# Mutating a nanobody against an ABM domain-containing protein

The target, an ABM domain-containing protein (possibly a single domain of it): MVSLEFDLSTESESDAFFGAFFKFVEAASIQDADSISVRSDPAGDHLTKVVTFEDELQADQFKTYWTQRRRWLGL

The starting binder, a nanobody (VHH): QVQLQESGGGLVQPGGSLTLSCAASGYTSGILEMGWFRQAPGKENEGVAAIDWGDGETTYADSVKGRFTISRDNAKDTVYLRMNSLKPEDTAIYYCASQNFYRGTGAINQYWGQGTQVTVSS

Modelled complex:
């Protein structure tokens, strides 16, 4: 399993991030929803998200997808 | 693998309208989203509008909300940007962009068109 950390700037970006996460799960045809997860960092910043992926390929796919979504959203 | 071709740019007076088109060709079955960026002289590239290929959800930059409308034609793999109430500040090169998922490799790739100039001037 591979985890990536995403530091988000605002609640609006957090909402967009969750939207992107769910669209990615659907587009990648991930059938086992328990195999990929997102959580807030328990170290105290609710705008830091940790996503756990099955492997590095899936992690790289989501990172690529989110990077372009951020650009379209002006974030 | 995927080619994006913009059209519809040009010179228009303030308050006028233009519609941009972007046609995708090549391997288009993996399109996840398509949309537009723009770059004005001396400024950074900025997102303008995007549409999700799965559910049709649209996203707009705050500066264009209410004036610009993105739409798509699924049968033609084409996205449109209808631009109304144009302002001099909208003067830029407009680039079509897409994100595509490739099932064979598992890659997500971004593609960019060559750009089309929109000039809003009296």
């Amino acid at each position: 399993m591979v985890s990536l950390e995403f530091d988000l700037s605002t609640e609006s970006e957090s909402d967009a991030f969750f939207g992107a996460f769910f669209k990615f799960v659907e587009a990648a045809s991930i059938q086992d929803a328990d195999s990929i997860s997102v959580r807030s960092d328990p170290a105290g910043d609710h705008l830091t998200k940790v996503v756990t992926f099955e492997d590095e390929l899936q992690a790289d796919q989501f990172k690529t997808y989110w990077t372009q979504r951020r650009r379209w959203l002006g974030l | 693998q995927v080619q994006l071709q913009e059209s519809g740019g040009g010179l228009v007076q303030p308050g006028g309208s233009l519609t941009l088109s972007c046609a995708a060709s090549g391997y288009t079955s993996g399109i996840l989203e398509m949309g537009w960026f723009r770059q004005a002289p001396g400024k950074e590239n900025e997102g303008v509008a995007a549409i999700d290929w799965g559910d049709g959800e649209t996203t707009y930059a705050d500066s264009v909300k209410g004036r610009f409308t993105i739409s798509r034609d699924n049968a033609k793999d084409t996205v449109y940007l209808r631009m109304n109430s144009l302002k001099p500040e909208d003067t830029a090169i407009y680039y079509c962009a897409s994100q595509n998922f490739y099932r064979g490799t598992g890659a997500i790739n971004q593609y960019w068109g060559q750009g089309t100039q929109v000039t809003v001037s009296s």

The site is a helical surface of the target, taking in K23, F24 and a stretch from Q61 to L73. Target W72 meets the binder's E33, W36, F37, A49, A50 and A97, while target K23 meets D52, D55 and E57 of CDR2. The binder's L32, Q99 and I108 lie against target Y65. Residues are numbered sequentially along each chain, not by an antibody scheme.

All structures and changes in binding described here come from computation, not experiment. Each trial mutates the baseline, the best design up to that point.

## Trial 1: G106Q

G106Q is predicted to leave binding essentially unchanged. This CDR3 position hydrogen-bonds to target Q61 through its backbone, both as glycine and as glutamine. A backbone bond needs no particular side chain, which may explain the indifference. The starting design remains the baseline.

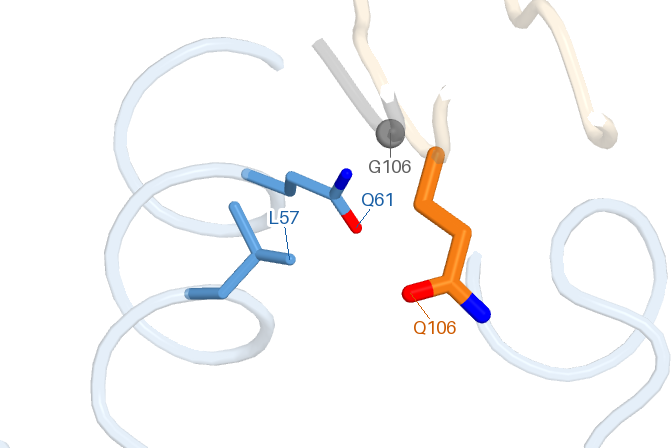
G106Q beside target L57 and Q61, with the old side chain in gray, the new one in orange and target residues in blue. In every panel, a dashed line is a polar contact in that particular model; the text follows the consensus of the predictions, so the two can differ.

## Trial 2: E33R/E57D/T105I

E33R/E57D/T105I is predicted to weaken binding and is dropped. In the baseline, E33 of CDR1 forms a salt bridge with target R69 and rests against W72. E57 pairs with target K23, and T105 in CDR3 grazes target L57. The variant cannot be placed reliably. An arginine facing R69 would turn attraction into repulsion, a plausible cause, though the three mutations cannot be separated.

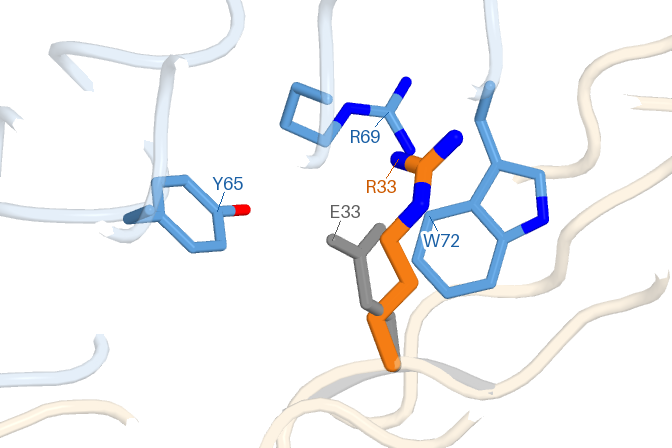
E33R near target Y65, R69 and W72, with the variant overlaid on the earlier design's pose.

## Trial 3: A50F/E57Y

Weaker binding is predicted for A50F/E57Y, so the baseline stands. Both positions are in CDR2, where A50 sits against target W72 and E57 forms a salt bridge with target K23. The new contacts are uncertain, but phenylalanine may crowd the tryptophan, and tyrosine gives up the negative charge that suits lysine.

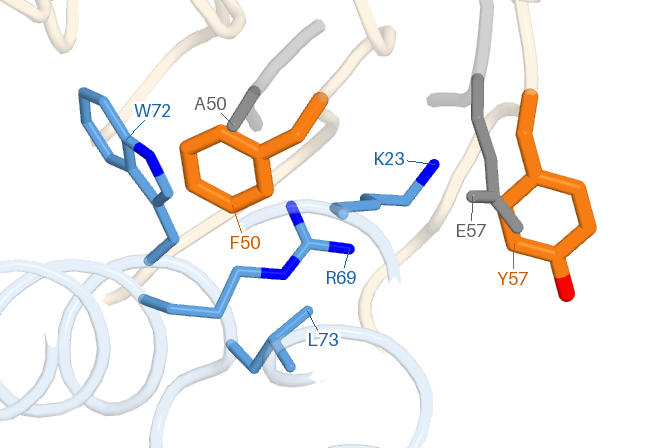
A50F and E57Y with target K23, R69, W72 and L73.

## Trial 4: A50Y/Q99F

A50Y/Q99F is predicted to weaken binding, and neither mutation is kept. No dependable pose emerges. Tyrosine again puts a ring where only a methyl group met target W72. In CDR3, Q99 lies along target Y65 and Q68 and hydrogen-bonds to the Y65 backbone, a bond that a phenylalanine side chain cannot make. Either change could be responsible.

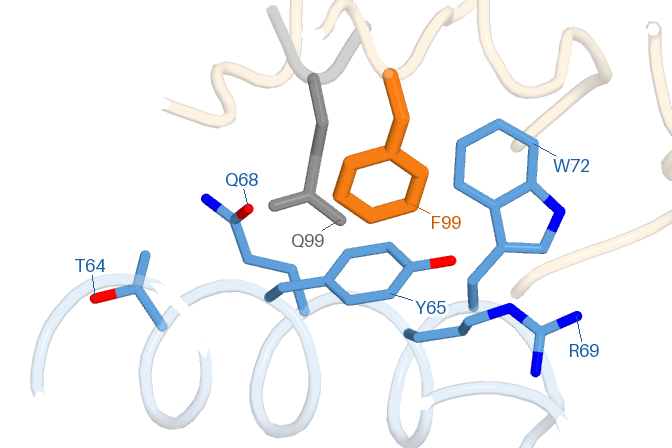
Q99F among target T64, Y65, Q68, R69 and W72.

## Trial 5: A50G

On its own, A50G is predicted to weaken binding and is set aside. Glycine removes the methyl group that touches target W72 and makes the backbone more flexible. Although the variant's pose is unresolved, this single change suggests that position 50 needs some nonpolar bulk, some stiffness, or both.

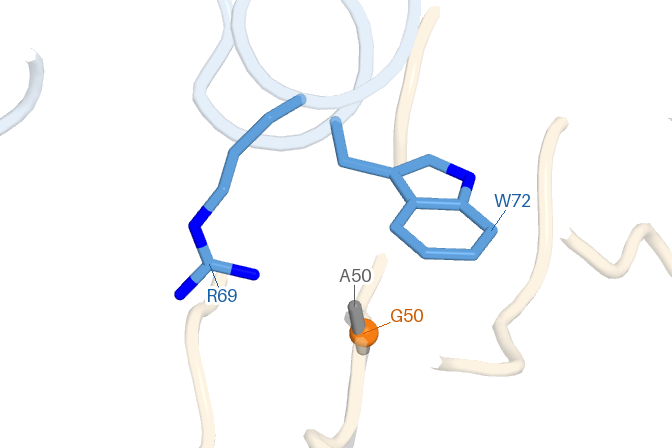
A50G next to target R69 and W72.

## Trial 6: A50P/Q110N

A50P/Q110N is predicted to strengthen binding and becomes the baseline. P50 keeps the contact with target W72, and the shorter N110 in CDR3 still lies against target Q68. The backbone hydrogen bond from the binder's A49 to W72 disappears. Proline's compact, rigid ring may suit the tryptophan, but the contacts show no clear gain and the credit belongs to the pair.

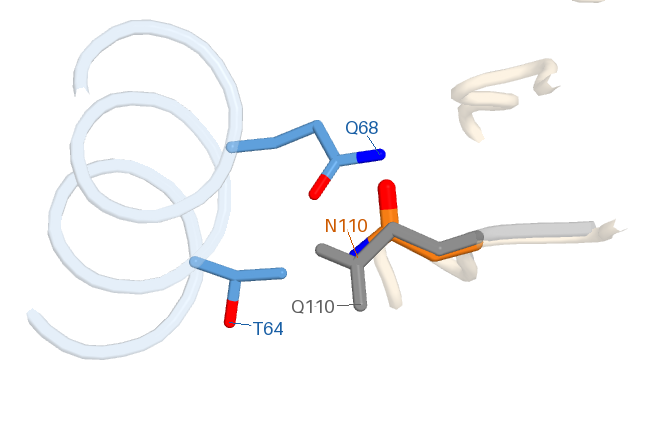
Q110N alongside target T64 and Q68.

## Trial 7: F101L/G106Q/A107I

The prediction for F101L/G106Q/A107I is stronger binding, and all three CDR3 mutations are carried forward. Position 101 trades a light touch on target Q61 for light touches on A27 and A28. Q106 loses the backbone hydrogen bond to Q61 and merely brushes target A28 and Q61. I107 grazes target L57 as well as the Q61 that alanine reached.

The clearer gains are at the binder's unmutated I108, which acquires a backbone hydrogen bond to Q61 and regains contact with target Y65. The mutations may act together to reseat the loop, since G106Q alone made no appreciable difference earlier.

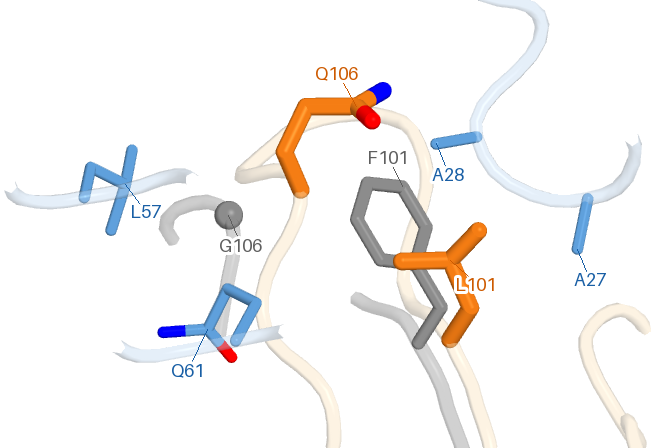
F101L and G106Q with target A27, A28, L57 and Q61.

## Trial 8: E57D/R103S/Q106N

E57D/R103S/Q106N is predicted to weaken binding, leaving the baseline as it is. D57 preserves the salt bridge with target K23. In CDR3, serine loses the hydrogen bond that R103 makes to target S29, and N106 brushes target L57 and Q61 instead of A28 and Q61. The binder's I108 also slips off target Y65. These losses suggest that the cost lies in CDR3, though no mutation is isolated.

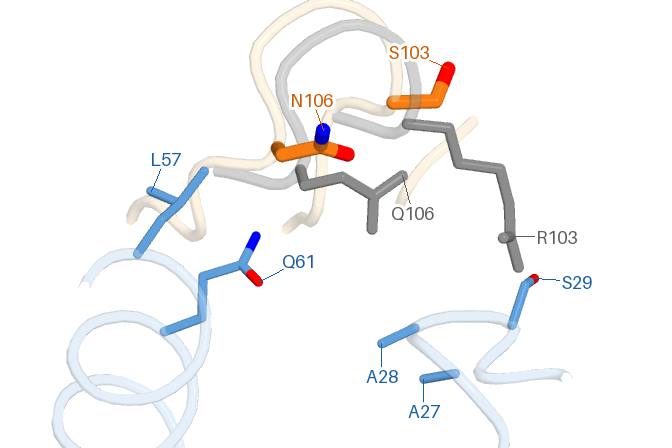
Q106N and R103S near target A27, A28, S29, L57 and Q61.

## Trial 9: L32D

L32D is predicted to weaken binding sharply and is discarded. L32 in CDR1 rests against target Y65, and with aspartate there the complex has no trustworthy pose. A short, charged side chain probably fails to cover the aromatic ring, and it is costly to strip of water.

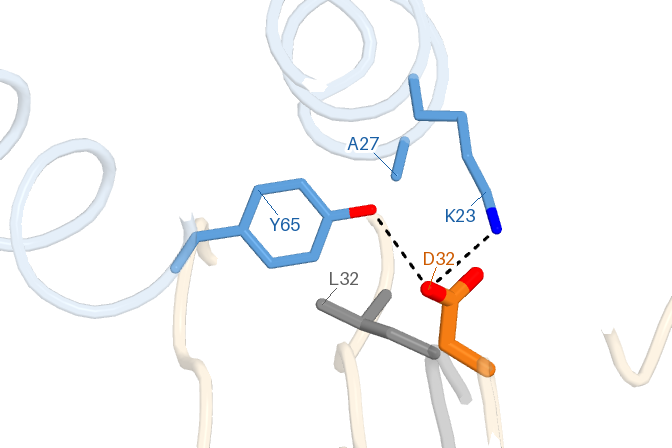
L32D with target K23, A27 and Y65.

## Trial 10: L32R/D52N/I108K

Much weaker binding is predicted for L32R/D52N/I108K, which is not kept. In the baseline, L32 covers target Y65 and D52 forms a salt bridge with target K23. I108 nestles among target F24, Q61, T64 and Y65, with its backbone bonded to Q61. The variant cannot be positioned with confidence. It puts charges at two hydrophobic contacts and neutralizes a partner of K23, any of which could contribute.

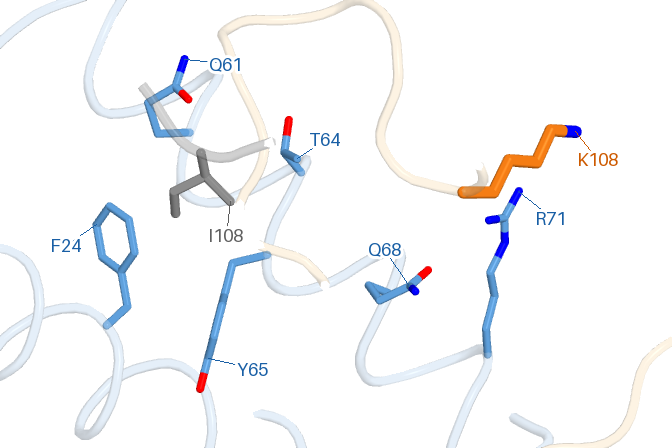
I108K among target F24, Q61, T64, Y65, Q68 and R71, with the variant overlaid on the earlier design's pose.

## Trial 11: P50E/A97K/L101F

P50E/A97K/L101F is predicted to weaken binding greatly, and the baseline holds. P50 and the CDR3 residue A97 both touch target W72, whereas L101 only skims target A27 and A28. The new arrangement is uncertain. Since phenylalanine occupied position 101 in earlier baselines, the likelier culprits are the two longer, charged side chains beside the tryptophan.

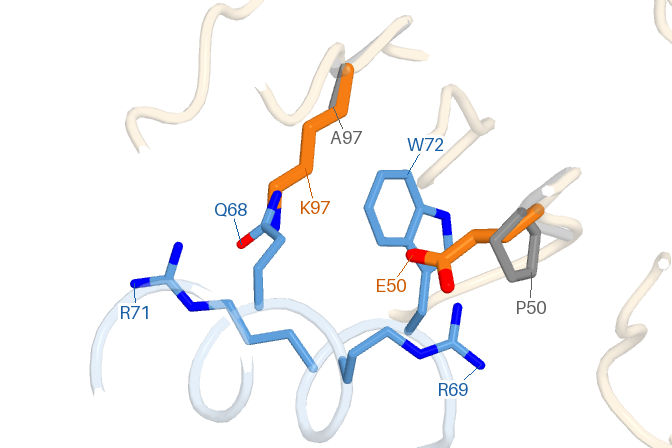
P50E and A97K near target Q68, R69, R71 and W72, with the variant overlaid on the earlier design's pose.

## Trial 12: L101K

L101K is predicted to weaken binding and is passed over. Leucine's slight contact with target A27 and A28 gives way to a hydrogen bond from lysine to the A27 backbone, and framework W112 picks up contact with target R71. These gains do not explain the outcome. The cost of partly drying a charge beside two alanines may outweigh them.

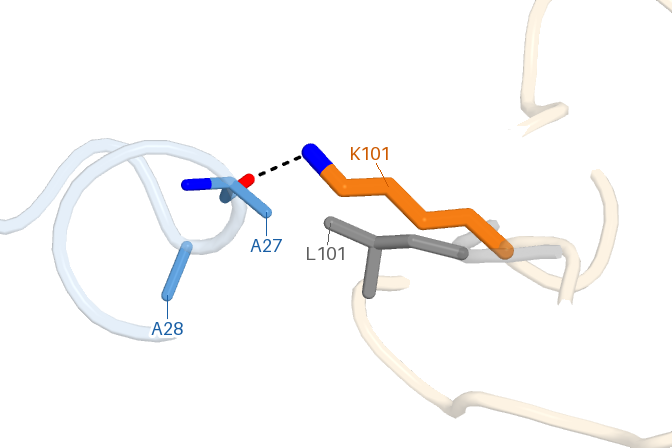
L101K beside target A27 and A28.

## Trial 13: A97P/L101K

A97P/L101K is predicted to weaken binding severely and is also dropped. P97 still touches target W72, while K101 now only grazes target A27. The binder's E33 gains packing against target R69, and its Y102 against target F24 and Q61, but I108 leaves target Y65. Because L101K alone costs less, A97P appears to add to the loss, perhaps by distorting the base of CDR3.

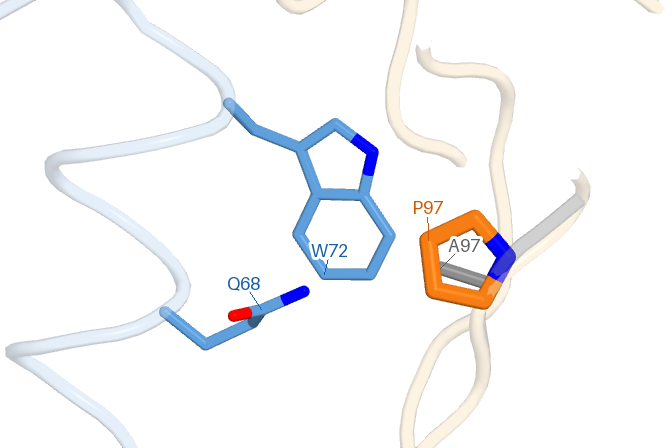
A97P with target Q68 and W72.

## Trial 14: N100V

Stronger binding is predicted for N100V, which joins the baseline. Neither asparagine nor valine at this CDR3 position makes a lasting contact with the target, so the contacts offer no explanation. Valine's branched side chain might steady the loop in a useful shape.

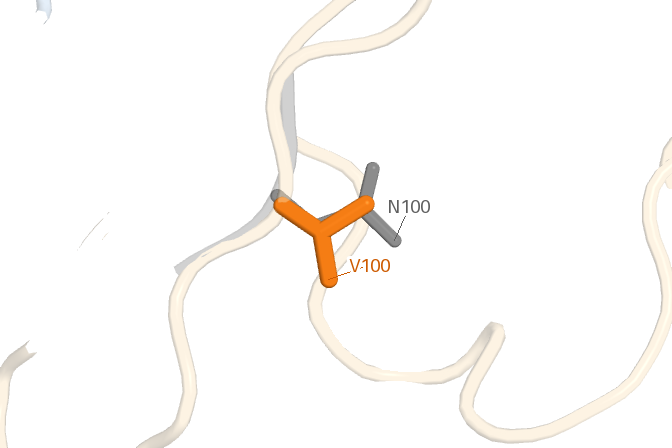
N100V, with no target residue near enough to be drawn.

## Trial 15: E33K/P50M/D52Q

E33K/P50M/D52Q is predicted to weaken binding drastically and is rejected. In the baseline, E33 pairs with target R69, E33 and P50 touch target W72, and D52 lies against target K23. The variant adopts a different pose in which none of the three new residues stays in contact with the target. Charge reversal opposite R69, extra bulk beside W72 and a lost acid near K23 could each play a part.

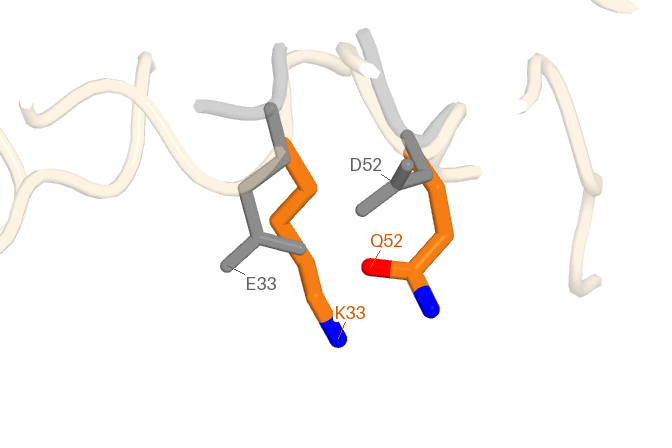
E33K and D52Q, with the old binder overlaid on the new pose and no target residue near enough to be drawn.

## Trial 16: P50G

P50G is predicted to weaken binding substantially, so proline stays. Glycine hardly reaches target W72. The binder's A49 recovers its backbone hydrogen bond to W72, but framework W36 loses its own. The bonds from Q99 to the target's Y65 backbone and from N110 to target Q68 also vanish. As with A50G, a small side chain here seems necessary, probably to seat W72 and keep the surrounding contacts aligned.

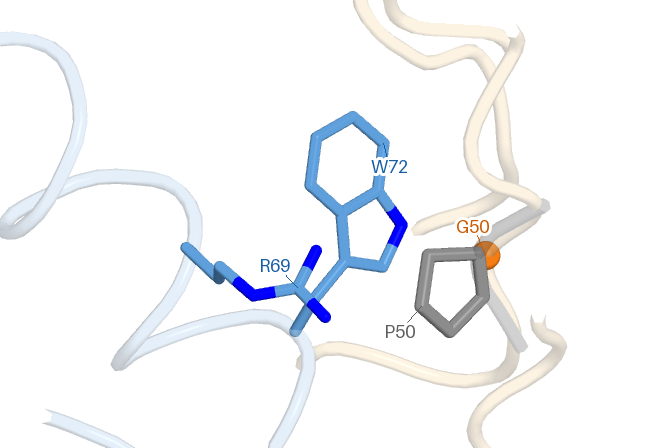
P50G next to target R69 and W72.

## Trial 17: D55E/I107T/N110T

For D55E/I107T/N110T, the prediction is far weaker binding, and the baseline is retained. D55 in CDR2 forms a salt bridge with target K23, I107 skims target L57 and Q61, and N110 lies against target Q68 and hydrogen-bonds to it. The variant yields no reliable pose. Glutamate keeps the charge and threonine can still form hydrogen bonds, so reach and shape may matter, but the cause cannot be assigned to one mutation.

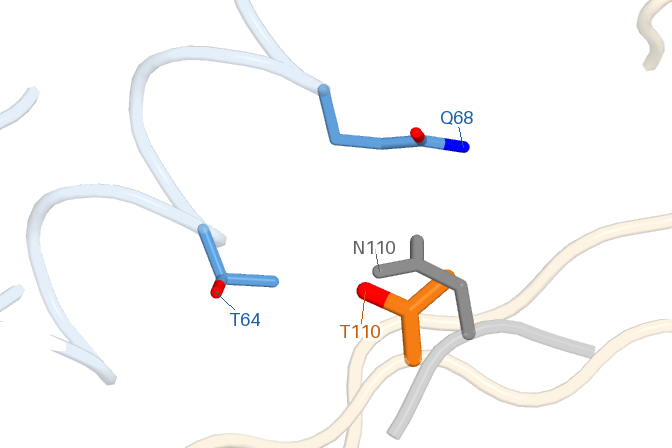
N110T alongside target T64 and Q68.

## The final design

The best design is the baseline from trial 14, carrying A50P/N100V/F101L/G106Q/A107I/Q110N. It is predicted to bind far more strongly than the starting nanobody, with moderate confidence in the modelled interface.

Its sequence: QVQLQESGGGLVQPGGSLTLSCAASGYTSGILEMGWFRQAPGKENEGVAPIDWGDGETTYADSVKGRFTISRDNAKDTVYLRMNSLKPEDTAIYYCASQVLYRGTQIINNYWGQGTQVTVSS

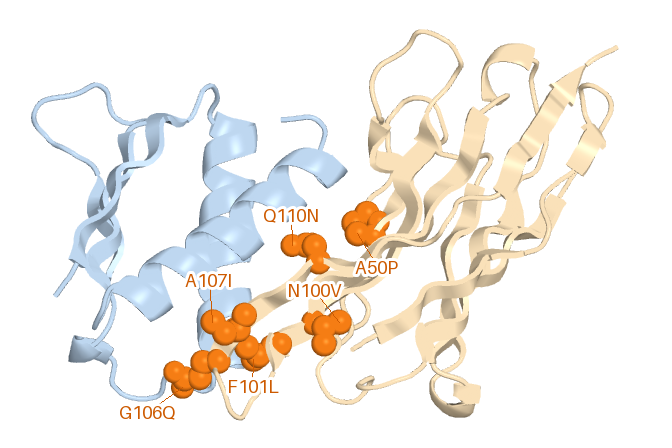
The final complex, with the target in pale blue, the binder in pale orange and the side chains that differ from the start as orange spheres.

## What this target wants from a binder

The predictions favor a close fit around target W72, made by the binder's E33, F37, P50 and A97 and the backbone of W36. Position 50 does best with a compact nonpolar residue, alanine or proline. Glycine loses on its own, and larger residues appear only in losing combinations. At 97, alanine is preferred to the lysine and proline tried.

The predictions also favor acids opposite the target's basic residues: E33 for R69, and D52, D55 and E57 around K23. Every variant altering one of them fares worse, although always alongside other mutations. Hydrophobic side chains suit the aromatic patch, with L32 against target Y65 and I108 against target F24, Q61 and T64. Polar amides fit nearby, where Q99 bonds to the target's Y65 backbone and N110 to target Q68.

The remaining predicted gains come from CDR3 positions with little or no direct contact: V100, and L101, Q106 and I107 as a group. The changes to avoid are charges at the nonpolar contacts, positive residues facing R69, and either glycine or added bulk beside W72.